The target is a group-specific protein from the Bacillus cereus group: MLYKNLNWTLQRSIRMCVRRTMVTLLNNADYRFLEEGVSIVTDSFVCQVVADMMEERSFQGWSQFDFEIDDVEMKELIQKIEHSMRKRNSTLKQRNYYRRLLIDLRLNEDIPTDYLYMKKRLREMQAVKKELKRKEMEKKPATFTEIQKLKKM

The starting binder is a 122-residue nanobody, numbered sequentially rather than by an antibody scheme: QVQLQESGGGLVQPGGSLRLSCSASGSSLSGNPVGWYRQALGKQRELVANIRGSGSTDYIDSVKGRFTISRDNAKNMVYLQMNSLKPEDTAVYFCNAFVYSFSSPRSLKVYWGQGTQVTVSS

Predicted structure:
């Protein structure tokens, strides 16, 4: 039985599993493979989503039903979920954190309305900030701690 | 064409052991989740154990410590070792697999075996 012909409860369960799998894939990659205005839904991505969803515990509850999801249906489902994810509204906390990173890094850009791209930019800015902090620590004189010890007298 | 076949069922006394086998033809089970289910007379079919592509396993509470699911990818086989069998384990046992076909058209589909009877006489 094709996915579109399954009862609503089962369709929802599958959709939720696919969504969770997609979120996990994106988070594990720090959103690196995401580009603004470019769909993430390649054949390779579809295959990876299917492989990872088959590792989910909720997936086992579906094995008792006789169903099939072909590649077209799976790709369409993932594309719908991607569209929904990109249209998600950011929270006030997320926007405030984004603005703080812009200030810290002296960047001048708008907060993306594409939610997934906003998440990618956050990860990129966090990584740049971490690297800049590491470089500042390397430039500090090796004797700073030694000077503090001398002042201990 | 993917086909699953169970074997290893039979009649045993309480406390006995059986090893069920699930073989696949027409596709590899490697990387795909495989489950063992059982259906006692007049009851709904229930999951007993499953093994995922990663090797991770789950069992229902009533069989933990007695049953072991395992996989041999080289032989395209999945096994259910059943120890310390009890009369309440009497059922038809089915294996199933979710198989993602890389052949055109690609699809994710459930396949079931025909079942093998396990009877534990009280």
């Amino acid at each position: 039985m094709l996915y579109k012909n399954l009862n609503w409860t089962l369709q929802r369960s599958i959709r939720m599993c696919v969504r969770r799998t997609m979120v996990t894939l994106l988070n594990n990659a720090d959103y690196r493979f995401l580009e603004e205005g470019v769909s993430i839904v390649t054949d390779s991505f579809v295959c990876q989503v299917v492989a990872d969803m088959m590792e989910e515990r909720s997936f086992q509850g579906w094995s008792q039903f006789d169903f099939e999801i072909d590649d077209v249906e799976m790709k369409e489902l993932i594309q719908k979920i991607e569209h929904s994810m990109r249209k998600r509204n950011s929270t006030l906390k997320q926007r405030n954190y984004y603005r703080r990173l812009l200030i810290d890094l002296r960047l001048n850009e708008d907060i993306p309305t594409d939610y997934l791209y906003m998440k990618k930019r956050l990860r990129e800015m966090q990584a740049v900030k971490k690297e800049l902090k590491r470089k500042e620590m390397e430039k500090k004189p090796a004797t700073f701690t030694e000077i503090q010890k001398l002042k201990k007298m | 064409q993917v086909q699953l076949q169970e074997s290893g069922g039979g009649l045993v006394q309480p406390g006995g052991s059986l090893r069920l086998s699930c073989s696949a033809s027409g596709s590899s089970l490697s990387g795909n989740p495989v489950g063992w289910y059982r259906q006692a007379l007049g009851k709904q079919r229930e999951l007993v154990a499953n093994i995922r592509g990663s090797g991770s396993t789950d069992y229902i509470d009533s069989v933990k410590g007695r049953f072991t699911i395992s996989r041999d990818n080289a032989k395209n086989m999945v096994y259910l070792q059943m120890n310390s069998l009890k009369p309440e384990d009497t059922a038809v046992y089915f294996c199933n697999a979710f198989v993602y076909s890389f052949s055109s058209p690609r699809s994710l589909k459930v396949y079931w075996g025909q079942g093998t009877q396990v009877t534990v006489s009280s």

The site on the target is mostly helical. It combines nonpolar side chains (C47, V50, M54, F59, W62) with polar ones (E55, R57, Q60, S63) and an acidic loop running from D66 to D70. The nanobody's CDR3 pairs backbone to backbone with that loop and covers the nonpolar surface, CDR2 meets target E55 and R57, and the framework lies against target S63 and Q64. All structures and binding effects here are computed from modelled interfaces, not measured.

The first variant changes R to H at position 106 and L to A at position 108, both in CDR3. R106 forms salt bridges with target D43 and D71, while L108 rests against target M54 and F59. The variant underperforms the starting design in silico. H106 hydrogen-bonds to D71 without the salt bridges, and A108 keeps only its backbone bond to target I69. Lost charge pairing and lost nonpolar contact could both contribute.

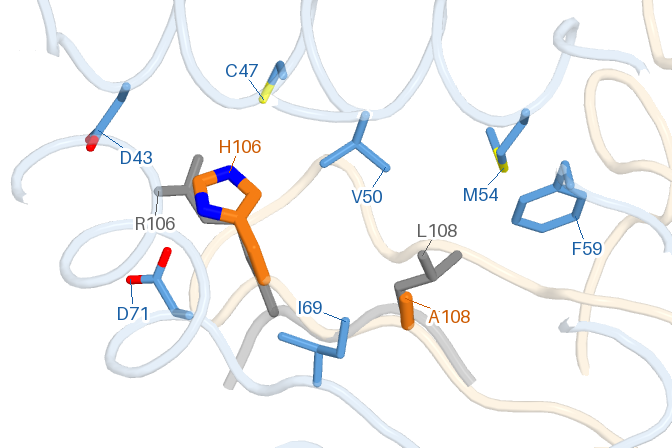
R to H at position 106 and L to A at position 108, with old side chains gray, new ones orange, and target residues including D43, M54, F59 and D71 blue. Each close-up shows one of several predicted models, with close polar atoms joined by dashes; the discussion ignores those that don't recur across predictions.

Next come G to S at position 53 in CDR2 and N to D at position 96 in CDR3. The G53 backbone hydrogen-bonds to target E55, and N96 bonds to both backbone and side chain of target S63. The calculation disfavors the pair. S53 adds a bond to E55, but D96 loses the S63 backbone, plausibly because a carboxylate cannot donate a hydrogen bond as an amide does.

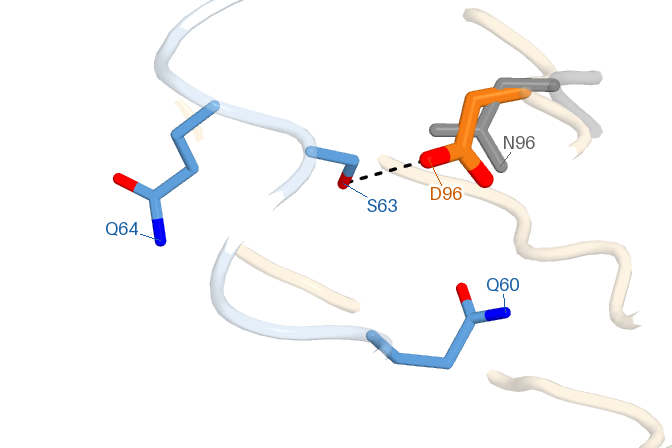
N to D at position 96, beside target Q60, S63 and Q64.

Another variant takes R to Q at position 52 and G to Y at position 53. Both original CDR2 residues hydrogen-bond to target E55, although R52 also sits near the like charge of target R57. These mutations are predicted to weaken binding. Q52 and Y53 both touch E55, but the bond from position 52 to its backbone disappears, which may outweigh any relief from repulsion.

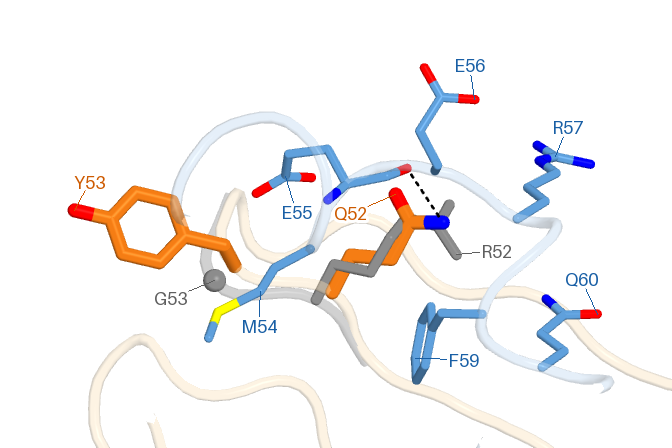
R to Q at position 52 and G to Y at position 53, near target E55 and R57.

G to E at position 53 is then paired with R to I at position 106, replacing the glycine beside target E55 and the arginine that bridges target D43 and D71. The combination is predicted to be severely damaging. No reliable binding geometry emerges, so I can only suspect that adding an acid and removing a base suits these acidic patches poorly.

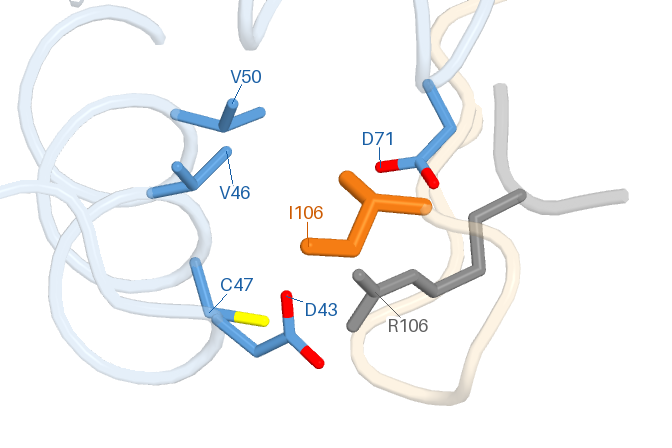
R to I at position 106, with target D43, C47 and D71.

With R to H at position 52 and G to N at position 53, the residues bonded to target E55 change again. This variant underperforms in silico. H52 has no lasting contact, N53 touches E55 without the backbone bond, and binder D58 loses its salt bridge to target R57. The polar contacts of CDR2 seem to loosen together.

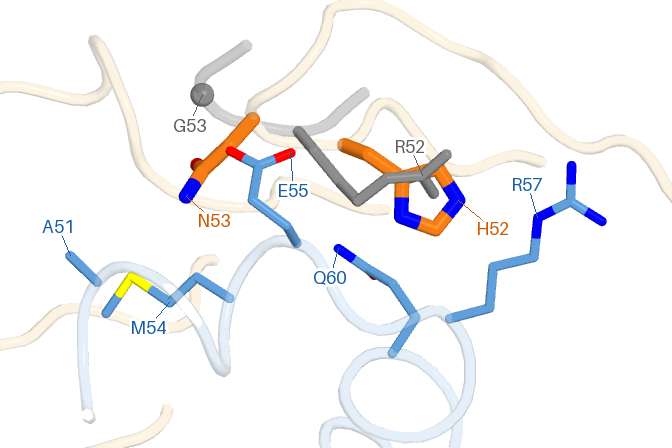
R to H at position 52 and G to N at position 53, facing target E55, R57 and Q60.

In CDR3, S to L at position 107 accompanies L to I at position 108. S107 lies against target E68 and D70, hydrogen-bonding to the former, and L108 covers target M54 and F59. The changes are predicted to be tolerated, with no gain, so the starting design remains the running best. L107 keeps its neighbors without the hydrogen bond, and I108 shifts toward target V50 and I69. Binder F98 and Y100 now reach M54, perhaps compensating.

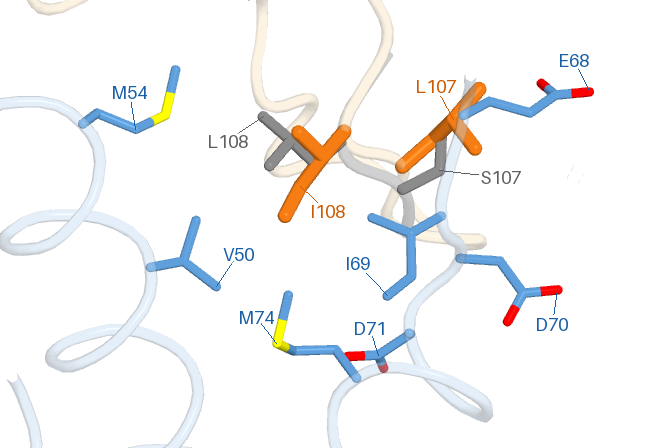
S to L at position 107 and L to I at position 108, among target V50, M54, E68, I69 and D70.

The following variant combines G to N at position 53 with D to L at position 58. In CDR2, G53 bonds to target E55 and D58 pairs with target R57. It is disfavored by the calculation. N53 keeps the backbone bond, but L58 only grazes target R57 and Q60, and binder R52 loses its bond to the E55 backbone. The missing salt bridge is a likely cost.

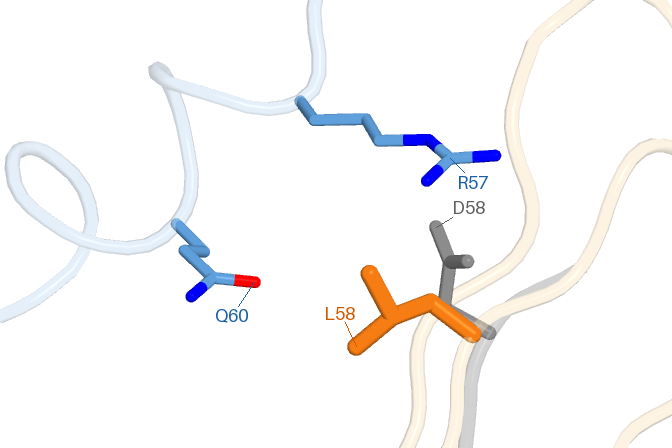
D to L at position 58, next to target R57 and Q60.

P to M at position 33 is tried alongside G to N at position 53. P33, in CDR1, contacts target M54 and F59, while G53 meets target E55. Predicted binding is essentially unchanged, and neither mutation is kept. M33 retains the proline's contacts and reaches target Q60, and N53 preserves the backbone bond. Asparagine can apparently be accommodated here, which casts more suspicion on its earlier partner mutations.

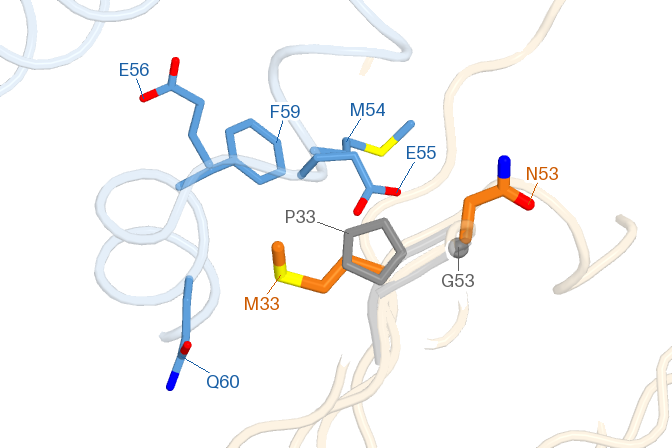
P to M at position 33 and G to N at position 53, with target M54, E55, F59 and Q60.

Now N to Q at position 96 joins F to H at position 98. N96 bonds to target S63, and F98 sits among target F59, W62, S63 and F67. The variant performs about level with the running best in silico and is set aside. Q96 keeps the bond to the S63 backbone, and H98 retains the ring's contacts except W62. A new bond from binder W112 to target D66 may help offset the losses.

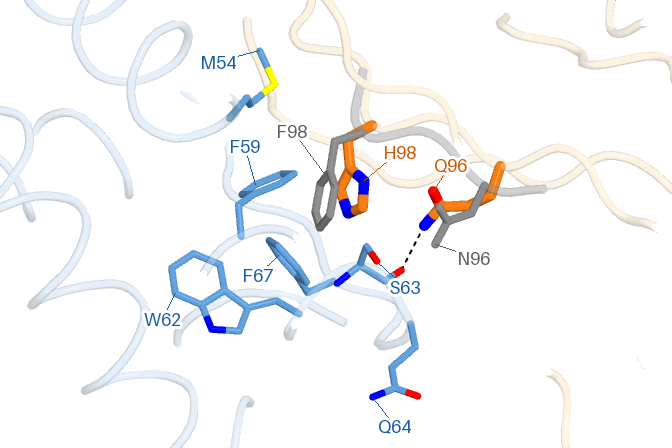
N to Q at position 96 and F to H at position 98, against target F59, W62, S63 and F67.

The next mutations are R to W at position 52 and K to Q at position 109. R52 bonds to the backbone of target E55, and K109 in CDR3 lies against target E68. The calculation strongly disfavors this variant. The complex cannot be modelled with confidence, so contacts offer no explanation, though both mutations remove positive charge near target acids.

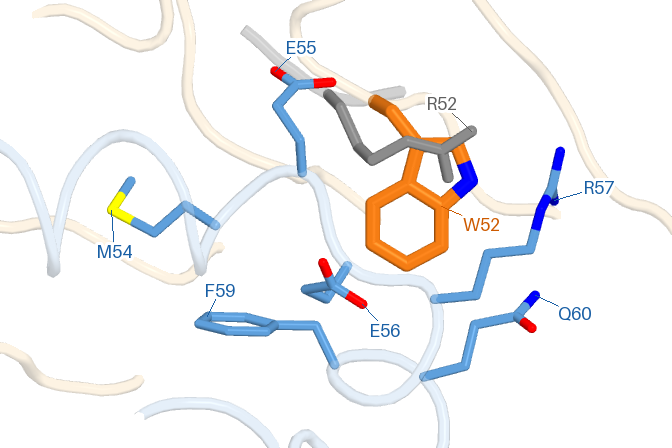
R to W at position 52, near target E55, E56 and R57.

S to A at position 54 and S to H at position 107 replace serines that hydrogen-bond to target E55 and E68, respectively. The pair is predicted to be neutral and is not carried forward. A54 still bonds to E55 through its backbone, while H107 merely brushes the target loop. Neither hydroxyl appears essential.

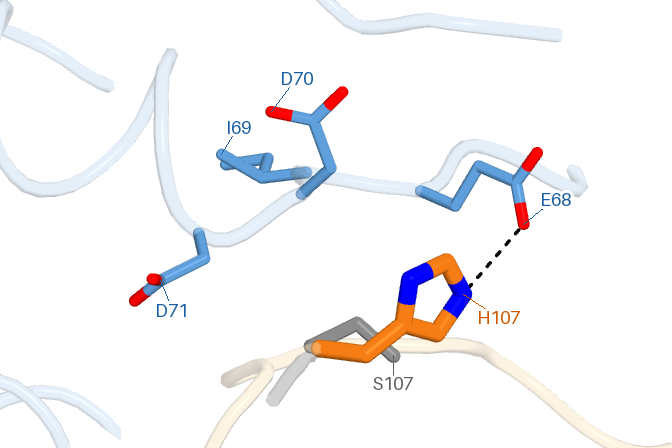
S to H at position 107, alongside target E68, I69 and D70.

Within CDR3, S to P at position 104 comes with V to P at position 110. S104 makes no persistent contact, whereas V110 touches target F67 and pairs with its backbone. This variant outperforms the starting design in silico and becomes the running best. P104 stays off the target, P110 gives up F67 for target S63, and binder R106 gains contact with target C47. These contacts hardly explain the improvement, since a backbone bond is lost. One or both prolines may stiffen the loop in a useful shape.

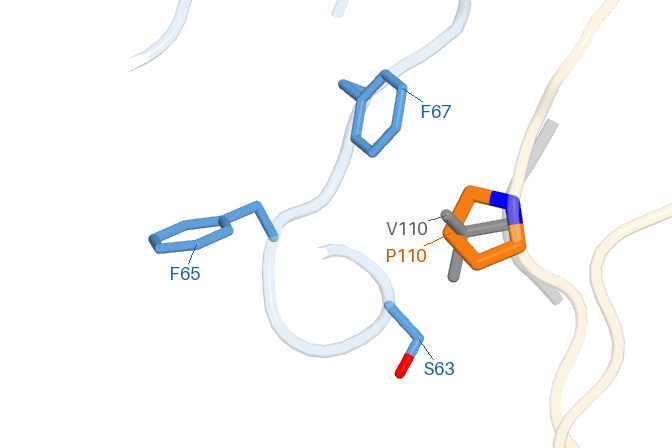
V to P at position 110, with target S63, F65 and F67.

On that background come R to S at position 52 and R to Y at position 106. R52 bonds to target E55, while R106 touches target C47 and forms a salt bridge with target D71. The mutations are predicted to weaken binding sharply. No trustworthy arrangement of the complex results, but removing arginines beside target acids is a plausible cause.

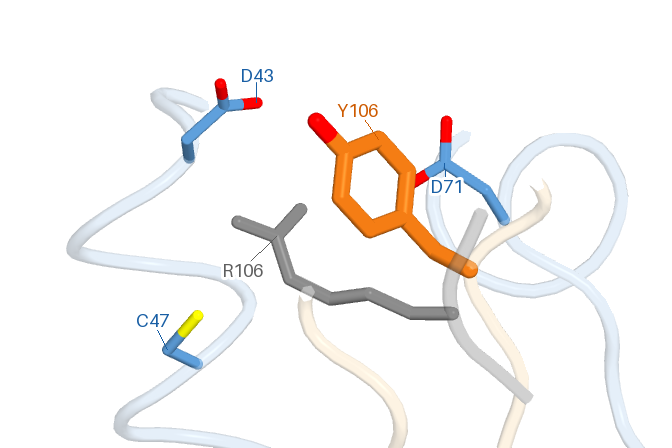
R to Y at position 106, beside target D43, C47 and D71.

Also on the proline background, F to W at position 98 is combined with S to I at position 107. F98 here contacts target F59, Q60, W62, S63 and F67, and S107 bonds to target E68. The calculation favors the variant, making it the running best. W98 stays among the aromatics and adds a hydrogen bond to S63. I107 lies against target E68 and D70, and binder K109 gains a salt bridge to E68 as binder R106 loses its bridge to target D71. An indole offers both a broad face and a donor, which may suit this patch, but neither mutation is tested alone.

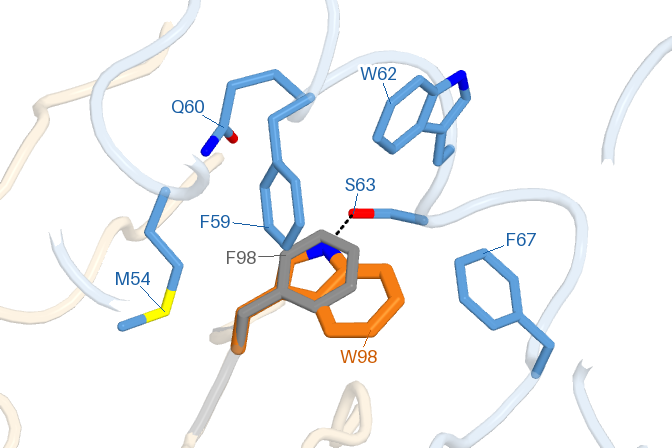
F to W at position 98, amid target F59, W62, S63 and F67.

From this design, a variant takes W to Y at position 98 and P to K at position 110. W98 occupies the target's aromatic patch, and P110 now touches target D66. It underperforms by a wide margin in silico. Y98 loses target W62 and the bond to target S63, bonding to the backbone of target F65 instead. K110 gains a salt bridge with D66 and bonds to the nearby target backbone, but binder Y37 and N96 lose hydrogen bonds. The new polar contacts may not repay a poorer aromatic fit or a looser loop.

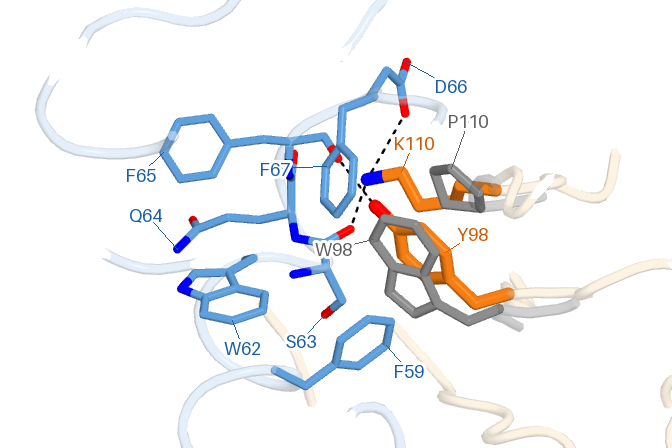
W to Y at position 98 and P to K at position 110, with target W62, S63, F65 and D66.

S to G at position 54 is paired with L to V at position 108. S54 bonds to target E55, and L108 reaches target V50, M54 and F59. The pair is predicted to be highly damaging. Both new residues keep their backbone bonds but lose the side-chain contacts, and binder P33 leaves F59. Since alanine was tolerated at position 54 in an earlier pairing, I suspect valine's shorter reach, although glycine's flexibility could also matter.

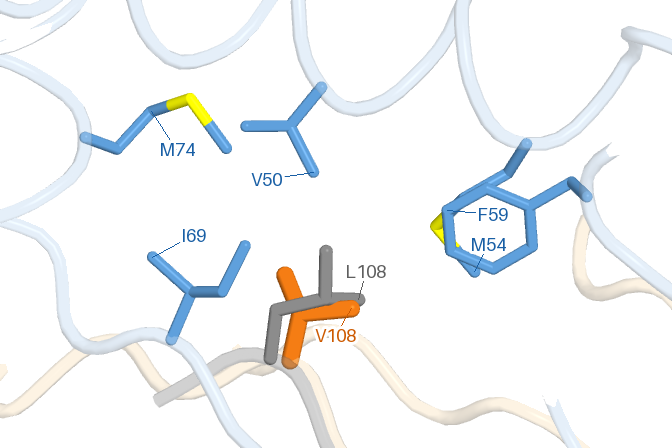
L to V at position 108, opposite target V50, M54, F59 and I69.

A further variant has S to T at position 28 and K to R at position 109. S28 in CDR1 has no regular target partner, and K109 forms a salt bridge with target E68. The calculation shows no real preference, so the running best stands. T28 remains out of contact and R109 keeps the bridge, as one might expect of conservative changes.

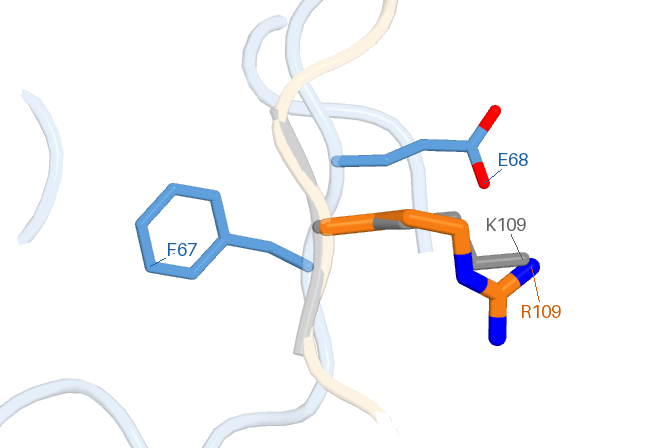
K to R at position 109, beside target F67 and E68.

The best design overall carries W98, P104, I107 and P110: QVQLQESGGGLVQPGGSLRLSCSASGSSLSGNPVGWYRQALGKQRELVANIRGSGSTDYIDSVKGRFTISRDNAKNMVYLQMNSLKPEDTAVYFCNAWVYSFSPPRILKPYWGQGTQVTVSS

It far outperforms the starting nanobody in silico, although its interface is modelled with only moderate confidence.

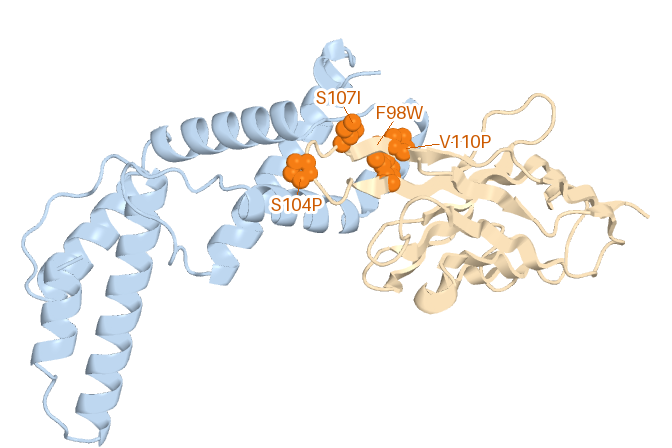
The final complex, with the target pale blue, the binder pale orange, and side chains that differ from the start as orange spheres.

Against this target, the predictions favor a CDR3 that pairs with the backbone at target I69 and D71 while covering the neighboring nonpolar surface. Binder position 98 suits an aromatic ring against target F59, W62 and F67, with tryptophan in the best combination. Position 108 suits leucine or isoleucine, long enough to reach target V50 or M54, with binder P33 and Y100 completing that cover. Prolines at positions 104 and 110 are favored as a pair, and position 107 accepts a nonpolar side chain.

Around this core, the predictions favor keeping binder R52 by target E55, binder R106 by target D71, lysine or arginine at position 109 by target E68, and binder D58 opposite target R57. An amide at position 96 suits target S63. The things to avoid, all inferred from paired mutations, are shortening position 108, replacing the residues at 52, 58 or 106, introducing acids at 53 or 96, and trading W98 and P110 for extra polar contacts.